User: The target is Suppressor of fused domain protein from Hymenobacter, and the binder is a 67-residue minibinder.
Target sequence: MYDLTELQQHLQKNWQVEAQPVLWQSGPTEKLDAAFRVLEFPPGPVHAMWIYSTLGMSLNRPEDLVELHIFSDKQDATLVELLTVVASYHRNGLPLGLHHTVNFGRPWQDNSAASFGFVSLPYLDGEGLEVFEWEGKHLHNLWLIPITEEERDYKINNGWDALEEAFETRQLQYTNPYRPDCV
Starting binder: MRLIILYRDGDEGEEDPEILIFWADGENWRATIIKLSKNGSLEFITFDDISEEEREEIEEFVKEVLA

Co-folded model of the target and the binder:
């Protein structure tokens, strides 16, 4: 199974800033691996924004090795809560992976219209961040993009590649909870 | 009671969706997985005990979110 210390070091090297491992203390901790954490990265030289990443999301899923990260303009403990629930779904429900959409059942941040998530390649960082290799195995660090219900419906009706094209055309404001829809 | 829902959308040809529910009275979280059948019935695959009253509240919440 992959090593969480080495994975944290991999992320910190790519983002050139030290993360603080945090836990949603009042949350559903018994439904996760005891080693699971959310990494909180403050703004740094690579990204001038906060980054929240799961750490240990896939410890019980050796055939579905992913971790998810999300960007924010501000430090926000509700993102620790969100990623904890997402990680718990991956552990206990159906596996999450590239190009899936997820219903959060709530705004991703503040009062955002974006109450869904889309799992994408980490286009802002590339393969050096994405791929964590150990013992000839690969884990993928993927980007969780908050999306609106209309964008989720658009992906379902037109495909993931059409949604990604819309993001590029409309210049997705991925840290703005009040951004305009891209579709 | 605090209720949290989360689920992944299905891809083409995939099985019926599974929905994760957490609920808490205070600091004690409990969980269930719910499968929605095509006839609209809810199958609870719970990890924890669930009372009839909790089940009814969860069913109402799930139907509202899925509407």
């Amino acid at each position: 199974m992959y090593d969480l210390t080495e994975l944290q070091q991999h992320l910190q090297k790519n983002w050139q800033v030290e993360a603080q491992p945090v836990l949603w203390q009042s949350g559903p901790t018994e439904k996760l691996d005891a080693a699971f954490r959310v990494l909180e990265f403050p703004p740094g030289p690579v990204h001038a924004m906060w980054i929240y990443s799961t750490l240990g999301m896939s410890l019980n899923r050796p055939e579905d090795l992913v971790e998810l990260h999300i960007f924010s303009d501000k430090q926000d403990a509700t993102l620790v809560e969100l990623l904890t629930v997402v990680a718990s779904y991956h552990r206990n429900g159906l596996p999450l992976g590239l190009h899936h959409t997820v219903n959060f059942g709530r705004p991703w941040q503040d009062n955002s219209a974006a109450s869904f998530g889309f799992v994408s390649l980490p286009y802002l960082d590339g393969e050096g961040l994405e791929v964590f290799e150990w013992e000839g195995k690969h884990l993928h660090n993927l980007w969780l993009i908050p999306i609106t219900e209309e964008e989720r419906d658009y992906k379902i009706n037109n495909g993931w590649d059409a949604l990604e094209e819309a993001f590029e055309t409309r210049q997705l404001q991925y840290t703005n909870p009040y951004r305009p829809d891209c579709v | 009671m605090r209720l949290i829902i989360l689920y992944r959308d299905g891809d083409e040809g995939e099985e019926d969706p599974e929905i994760l529910i957490f609920w808490a009275d205070g600091e004690n979280w409990r969980a269930t997985i719910i499968k929605l059948s095509k006839n609209g019935s809810l199958e609870f695959i719970t990890f924890d005990d669930i009372s009839e009253e909790e089940r009814e509240e969860i069913e109402e919440f799930v139907k509202e979110v899925l509407a």
What does the site look like, and how firm is the evidence?

Advisor: The site mixes greasy and polar surface. Target helices offer Leu82, Val85, Ser88, Tyr89 and Asn92, with Lys31 and Arg152 as positive charges. Target strand residues His100 to Asn103 present an exposed edge, and loops add Trp24, Pro28 and Leu94. The binder lays its first strand along that edge, with strands 2 and 3 over the helices. All structures, contacts and gains or losses described here are computed estimates, not measurements.

User: Take the starting design as the reference. What does L6T/W29S do, with Leu6 in the binder's first strand and Trp29 in a loop?

Advisor: This variant is predicted to diminish binding. Binder Leu6 packs against target Val85, Val86, Tyr89, Val102 and Phe104; Thr6 keeps only Val85 and Tyr89. Binder Trp29 covers target Trp24, Gly27 and Pro28, while Ser29 touches Gly27 and keeps a hydrogen bond to the backbone of Ser26. The likely cause is lost greasy contact, but the pair can't be split. The reference stays.

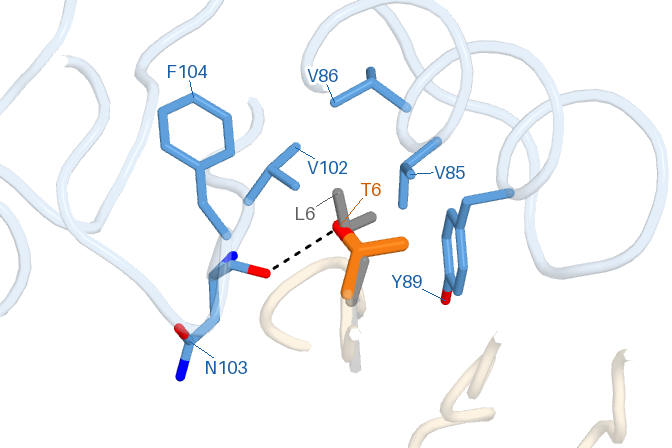
L6T in the binder, old side chain gray and new one orange, with target Val85, Val86, Tyr89, Val102, Asn103 and Phe104 in blue. Here and below, any dashes link polar atoms that lie close in one sampled model; some don't hold up in repeat predictions, and the text doesn't count them.

User: And D9F, in the loop just after strand 1?

Advisor: It scores below the reference. Binder Asp9 forms a salt bridge with target Arg152 and hydrogen bonds with Thr101. Phe9 retains only the backbone-to-backbone bond with Thr101. Phenylalanine has no charge to offer an arginine, which probably explains the drop. Asp9 remains.

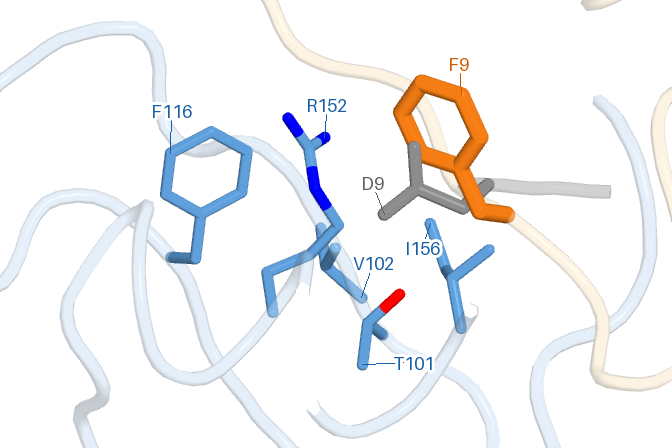
D9F in the binder, with target Thr101, Val102, Phe116, Arg152 and Ile156.

User: Next is E18D/A31Y/F47Q, one replacement each in strands 2, 3 and 4.

Advisor: Predicted binding falls. Binder Asp18 keeps its backbone hydrogen bond to target Tyr89 but loses Glu18's contact with Leu94. Tyr31 still rests on target Lys31, as Ala31 did. Gln47 gives up Phe47's contact with target Asn92. The shorter acid and the lost aromatic may both contribute; nothing here separates them. None of the three is kept.

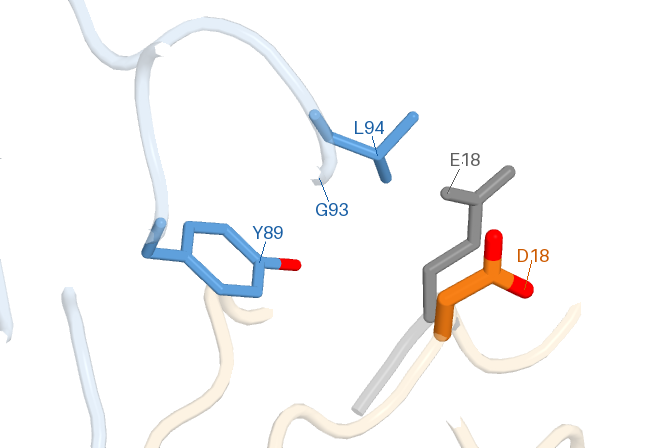
E18D in the binder, with target Tyr89, Gly93 and Leu94.

User: What about Y7M/E18D, which pairs a strand 1 replacement with the same aspartate?

Advisor: This one also scores below the reference. Binder Tyr7 packs on target Tyr89 and Asn103 and hydrogen-bonds to Asn103 through both backbone and side chain. Met7 keeps just the backbone pairing, and Asp18 again loses Leu94. Methionine can't replace the tyrosine's hydroxyl, a plausible part of the loss, though the two replacements came together. The reference is unchanged.

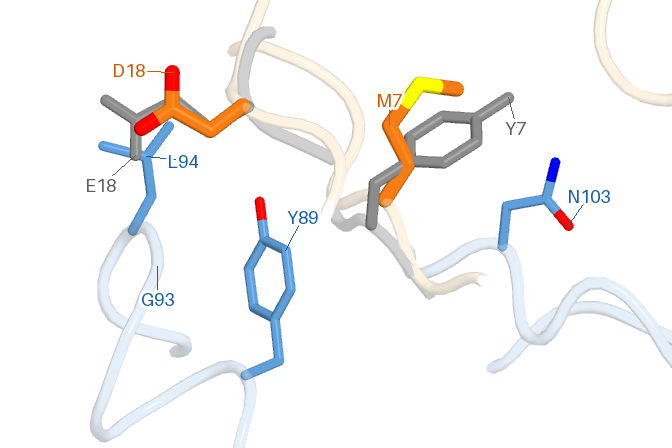
Y7M/E18D in the binder, with target Tyr89, Gly93, Leu94 and Asn103.

User: Then E18M, by itself?

Advisor: Alone, it is predicted to diminish binding. Yet binder Met18 keeps both of Glu18's interactions, the backbone hydrogen bond to target Tyr89 and the packing on Leu94, and binder Phe47 even gains contact with target Lys31. The contacts therefore don't explain the result. Glu18 stays.

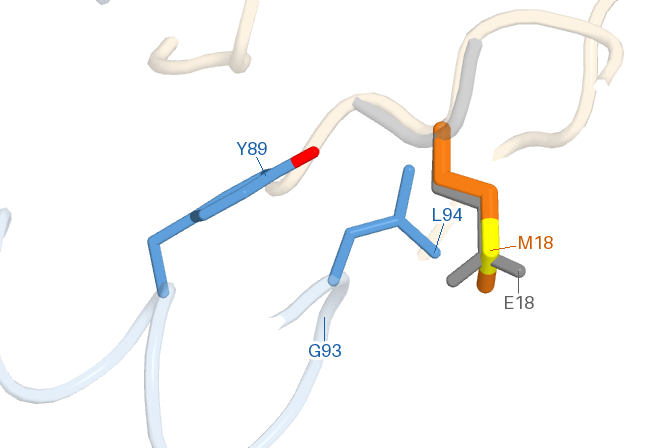
E18M in the binder, with target Tyr89, Gly93 and Leu94.

User: How does F22R fare, in the middle of strand 2?

Advisor: It scores far below the reference. Binder Phe22 sits among target Pro28, Lys31, Val85 and Ser88. Arg22 has no reliably modelled position, so its new contacts can't be read. A positive charge placed near Lys31, in a partly greasy spot, is a likely reason. Phe22 is retained.

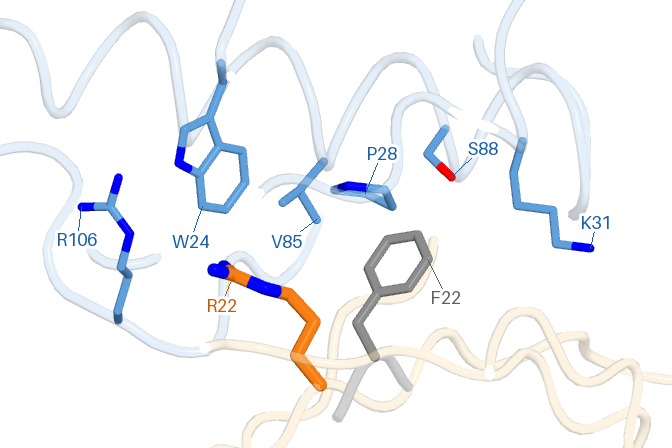
F22R in the binder, with target Trp24, Pro28, Lys31, Val85, Ser88 and Arg106.

User: L20I/I33L exchanges one branched greasy residue for another in strands 2 and 3. What happens?

Advisor: The variant is predicted to boost binding, and both replacements enter the reference. Binder Ile20 covers the same target residues as Leu20, Ser88 and Tyr89. Leu33 keeps Ile33's contact with target Asn92 and adds Gly93, while binder Phe47 now also reaches Lys31. The extra contact may help, but the changes are small and the credit is shared.

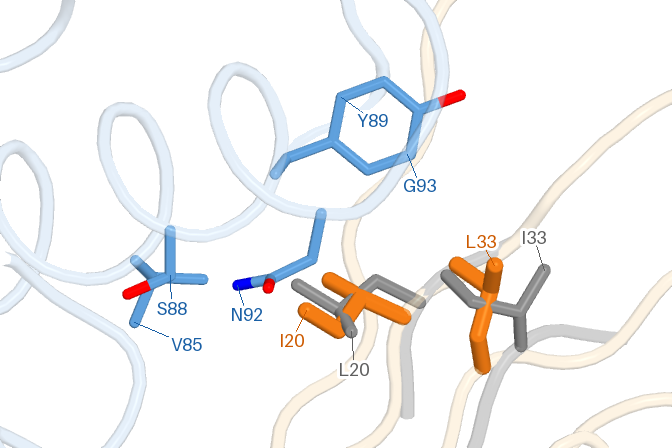
L20I/I33L in the binder, with target Val85, Ser88, Tyr89, Asn92 and Gly93.

User: Against that new reference, what does Y7F/E18G/F47E do?

Advisor: It scores far below. Binder Phe7 keeps the backbone pairing with target Asn103 and packs on it, but loses the side-chain hydrogen bond and the contact with Tyr89. Gly18 loses Leu94, Glu47 loses Lys31 and Asn92, and binder Leu33 lets go of Asn92 and Gly93. So much contact disappears that a large drop is unsurprising, but no single replacement can be blamed. None is carried forward.

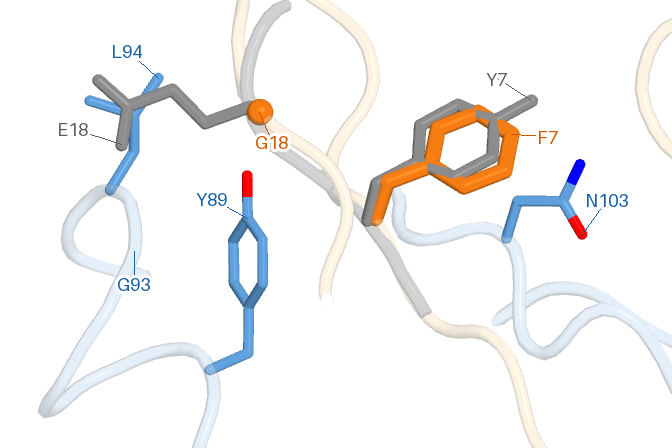
Y7F/E18G in the binder, with target Tyr89, Gly93, Leu94 and Asn103.

User: And Y7N/E18M?

Advisor: Predicted binding drops sharply. Binder Asn7 keeps the backbone pairing with target Asn103 but loses the tyrosine's packing and side-chain hydrogen bond. Met18 holds Glu18's contacts, while binder Arg8 loses its backbone hydrogen bond to target Tyr89. Asparagine is much smaller than tyrosine and has no ring, which may account for part of the loss. The reference keeps Tyr7 and Glu18.

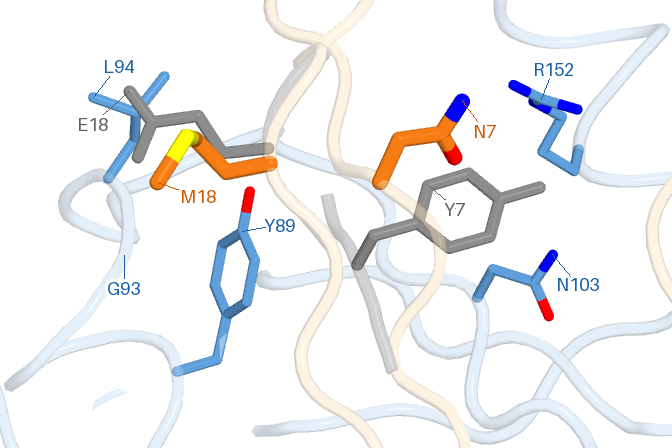
Y7N/E18M in the binder, with target Tyr89, Gly93, Leu94, Asn103 and Arg152.

User: Now I4W/L6T/I20Q, which puts an aromatic and two polar residues into strands 1 and 2.

Advisor: This variant scores above the reference, and all three replacements are carried forward. Binder Ile4 touches target Trp24 and Val85; Trp4 adds Glu81, Leu82 and Arg106, plus a hydrogen bond to the backbone of Phe104. Thr6 gives up most of Leu6's packing, keeping Val85. Gln20 still covers Ser88 and Tyr89 and adds hydrogen bonds to Ser88 and to the backbones of Val85 and Tyr89. The large Trp4 may make up for the smaller Thr6, though the three weren't tested apart.

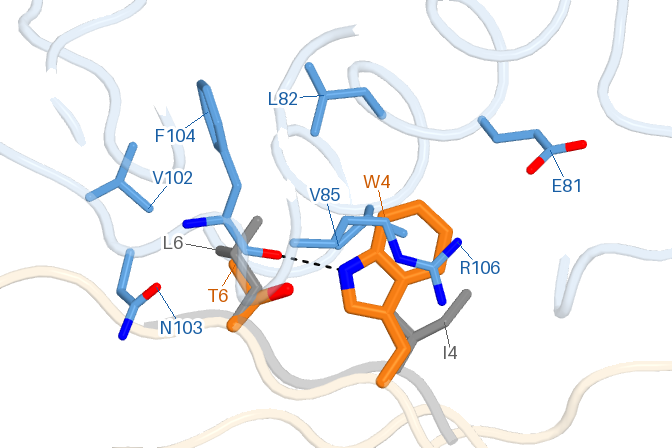
I4W/L6T in the binder, with target Glu81, Leu82, Val85, Val102, Asn103, Phe104 and Arg106.

User: I21V/A31F comes next, in strands 2 and 3.

Advisor: It is predicted to boost binding, so both become part of the reference. Binder position 21 has no steady target contact before or after. Phe31 rests on target Lys31 and Asn92, where Ala31 touched Lys31 and Pro28. Nearby, binder Asp9 moves its side-chain hydrogen bond from target Thr101 to Asn103 and now meets Phe116. The larger aromatic surface of Phe31 is a reasonable explanation, but Val21 can't be excluded.

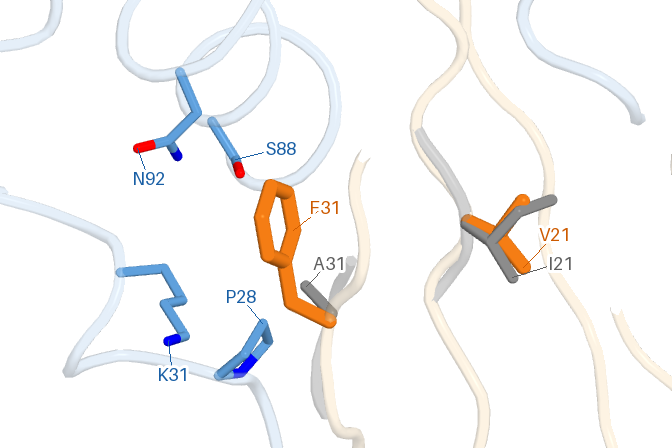
A31F/I21V in the binder, with target Pro28, Lys31, Ser88 and Asn92.

User: What follows from D9E/Q20N, one a longer acid and the other a shorter amide?

Advisor: A large predicted loss. Binder Glu9 keeps the salt bridge with target Arg152 and the backbone pairing with Thr101, but not Asp9's hydrogen bond to Asn103. Asn20 touches only Tyr89 and loses all of Gln20's hydrogen bonds. Binder Asp11 also loses its contacts with target His100 and the Thr101 backbone. Side-chain length seems to matter here, though at which position is unresolved. Asp9 and Gln20 stay.

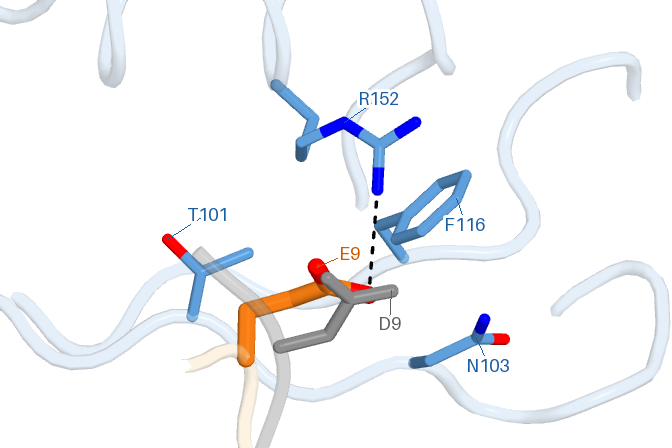
D9E in the binder, with target Thr101, Asn103, Phe116 and Arg152.

User: And Y7F/W29E?

Advisor: It scores far below the reference. Binder Phe7 preserves Tyr7's packing on target Tyr89 and Asn103 and the backbone pairing, losing only the side-chain hydrogen bond. Glu29 makes just glancing contact with Ser26, Gly27 and Pro28, whereas Trp29 packs on Trp24 and Ser26 and pairs backbone to backbone with Ser26. A charged residue is a poor stand-in for an aromatic beside Trp24, so position 29 may carry much of the loss; the pairing leaves that open. Both original residues remain.

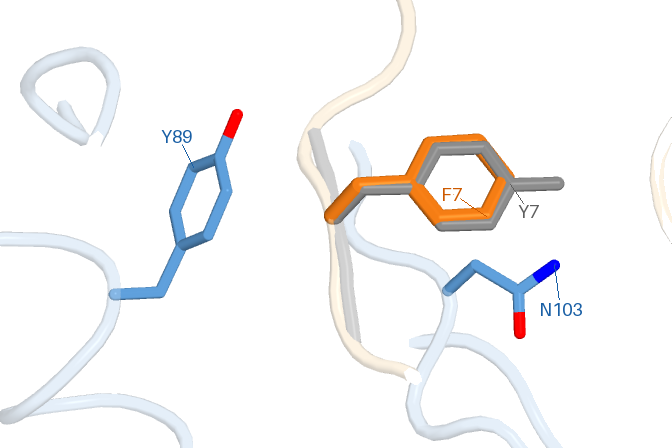
Y7F in the binder, with target Tyr89 and Asn103.

User: Consider R8N/G10Q, at the end of strand 1 and in the following loop.

Advisor: Binding is predicted to diminish strongly. Binder Arg8 packs on target Tyr89, Leu94, Leu96 and His100 and hydrogen-bonds to the backbone of Pro95. Asn8 loses Leu94 and the Pro95 bond, gaining a hydrogen bond to His100. Gln10 now packs on His100, while binder Asp11 loses that contact and Asp9 loses Asn103. The shorter asparagine probably reaches less of the loop, but Gln10 may share the blame. Neither is adopted.

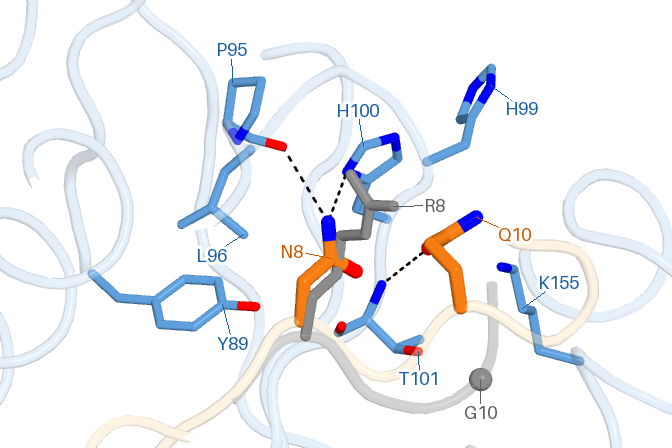
R8N/G10Q in the binder, with target Tyr89, Pro95, Leu96, His99, His100, Thr101 and Lys155.

User: How about T46K, a single replacement in strand 4?

Advisor: It scores above the reference and is carried forward. Binder Thr46 has no steady target contact; Lys46 hydrogen-bonds to the backbone of target Asn92. Binder Trp29 also regains Gly27, and binder Asp48 no longer sits close to the like-charged target Glu30. The new hydrogen bond is the simplest explanation.

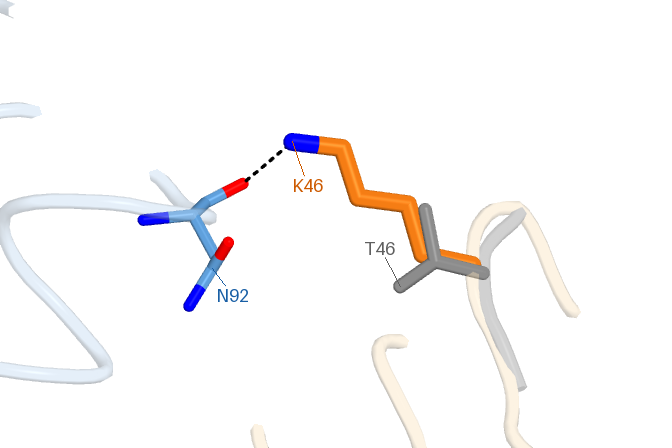
T46K in the binder, with target Asn92.

User: Then G10N/Q20M, in the loop and strand 2?

Advisor: This variant falls far below the reference. Binder Met20 still packs on target Ser88 and Tyr89 but loses Gln20's hydrogen bonds to Ser88 and to the backbones of Val85 and Tyr89. Asn10 only grazes Leu94, and binder Asp9 trades its Asn103 hydrogen bond for one to Thr101. Methionine can't replace the amide's hydrogen bonding, a likely factor, though Asn10 came with it. Gly10 and Gln20 stay.

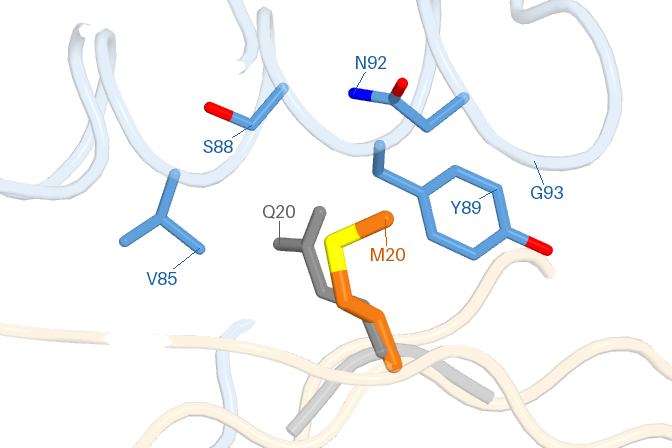
Q20M in the binder, with target Val85, Ser88, Tyr89, Asn92 and Gly93.

User: And Q20Y on its own?

Advisor: Alone, it is predicted to diminish binding by a wide margin. Binder Tyr20 packs on target Ser88, Tyr89 and Asn92 and hydrogen-bonds to Ser88 and Asn92, so it isn't short of contacts. What it lacks is Gln20's pair of hydrogen bonds to the Val85 and Tyr89 backbones, and binder Asp9 again shifts from Asn103 to Thr101. Losing those backbone bonds, or fitting in a bulkier ring, could explain the drop. Gln20 is kept.

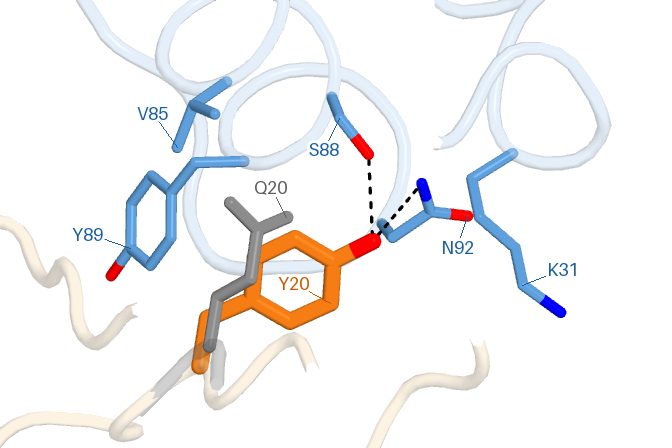
Q20Y in the binder, with target Lys31, Val85, Ser88, Tyr89 and Asn92.

User: Which design is the overall best, and what does it suggest this target wants from a binder?

Advisor: The best is the reference with T46K, which combines I4W, L6T, L20Q, I21V, A31F, I33L and T46K relative to the start. It scores far above the starting design, with a confidently modelled interface.
Final binder: MRLWITYRDGDEGEEDPEIQVFWADGENWRFTLIKLSKNGSLEFIKFDDISEEEREEIEEFVKEVLA

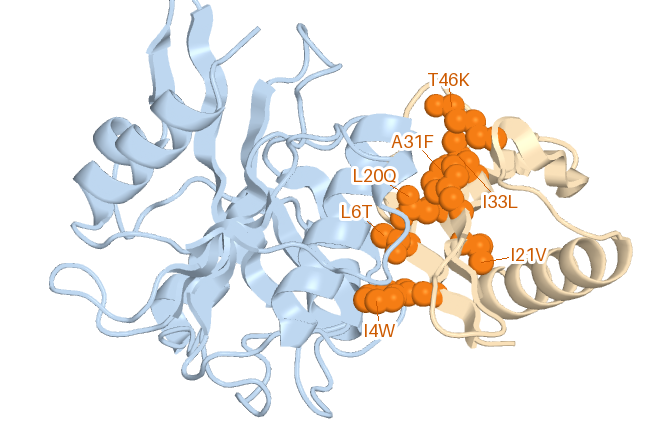
The whole final complex, target pale blue and binder pale orange, with side chains that differ from the start as orange spheres.

The predictions favor an aromatic first strand over the target's greasy patch. Trp4 reaches Trp24, Leu82 and Val85, and Thr6 is tolerated beside it, though not in the earlier pairing with W29S. Tyr7 looks worth keeping for its packing and its side-chain hydrogen bond to Asn103: methionine, asparagine and phenylalanine all appear in losing variants, always with other replacements.

Near the target's charges, keep an acid at position 9 for Arg152. Aspartate is favored; phenylalanine fails alone, and glutamate fails alongside Q20N. Arg8 seems suited to the Leu94 to Leu96 loop, on the evidence of one paired variant. Glu18 is best left alone, even though contacts don't explain why methionine does worse.

Over the helices, position 20 favors glutamine, which can hydrogen-bond to the Val85 and Tyr89 backbones; asparagine, methionine and tyrosine all lose those bonds and score far lower. Position 22 wants a greasy aromatic, not a positive charge near Lys31. Trp29 appears valuable beside Trp24, since serine and glutamate both lose, though never alone. Phe31 and Leu33 come from winning pairs, so their support is shared, while Lys46 earns its place alone by reaching the Asn92 backbone.

Above all, avoid trading a side chain that both packs and hydrogen-bonds for one that does only half the job, and don't judge a replacement by its number of contacts: Q20Y makes plenty and still scores far below.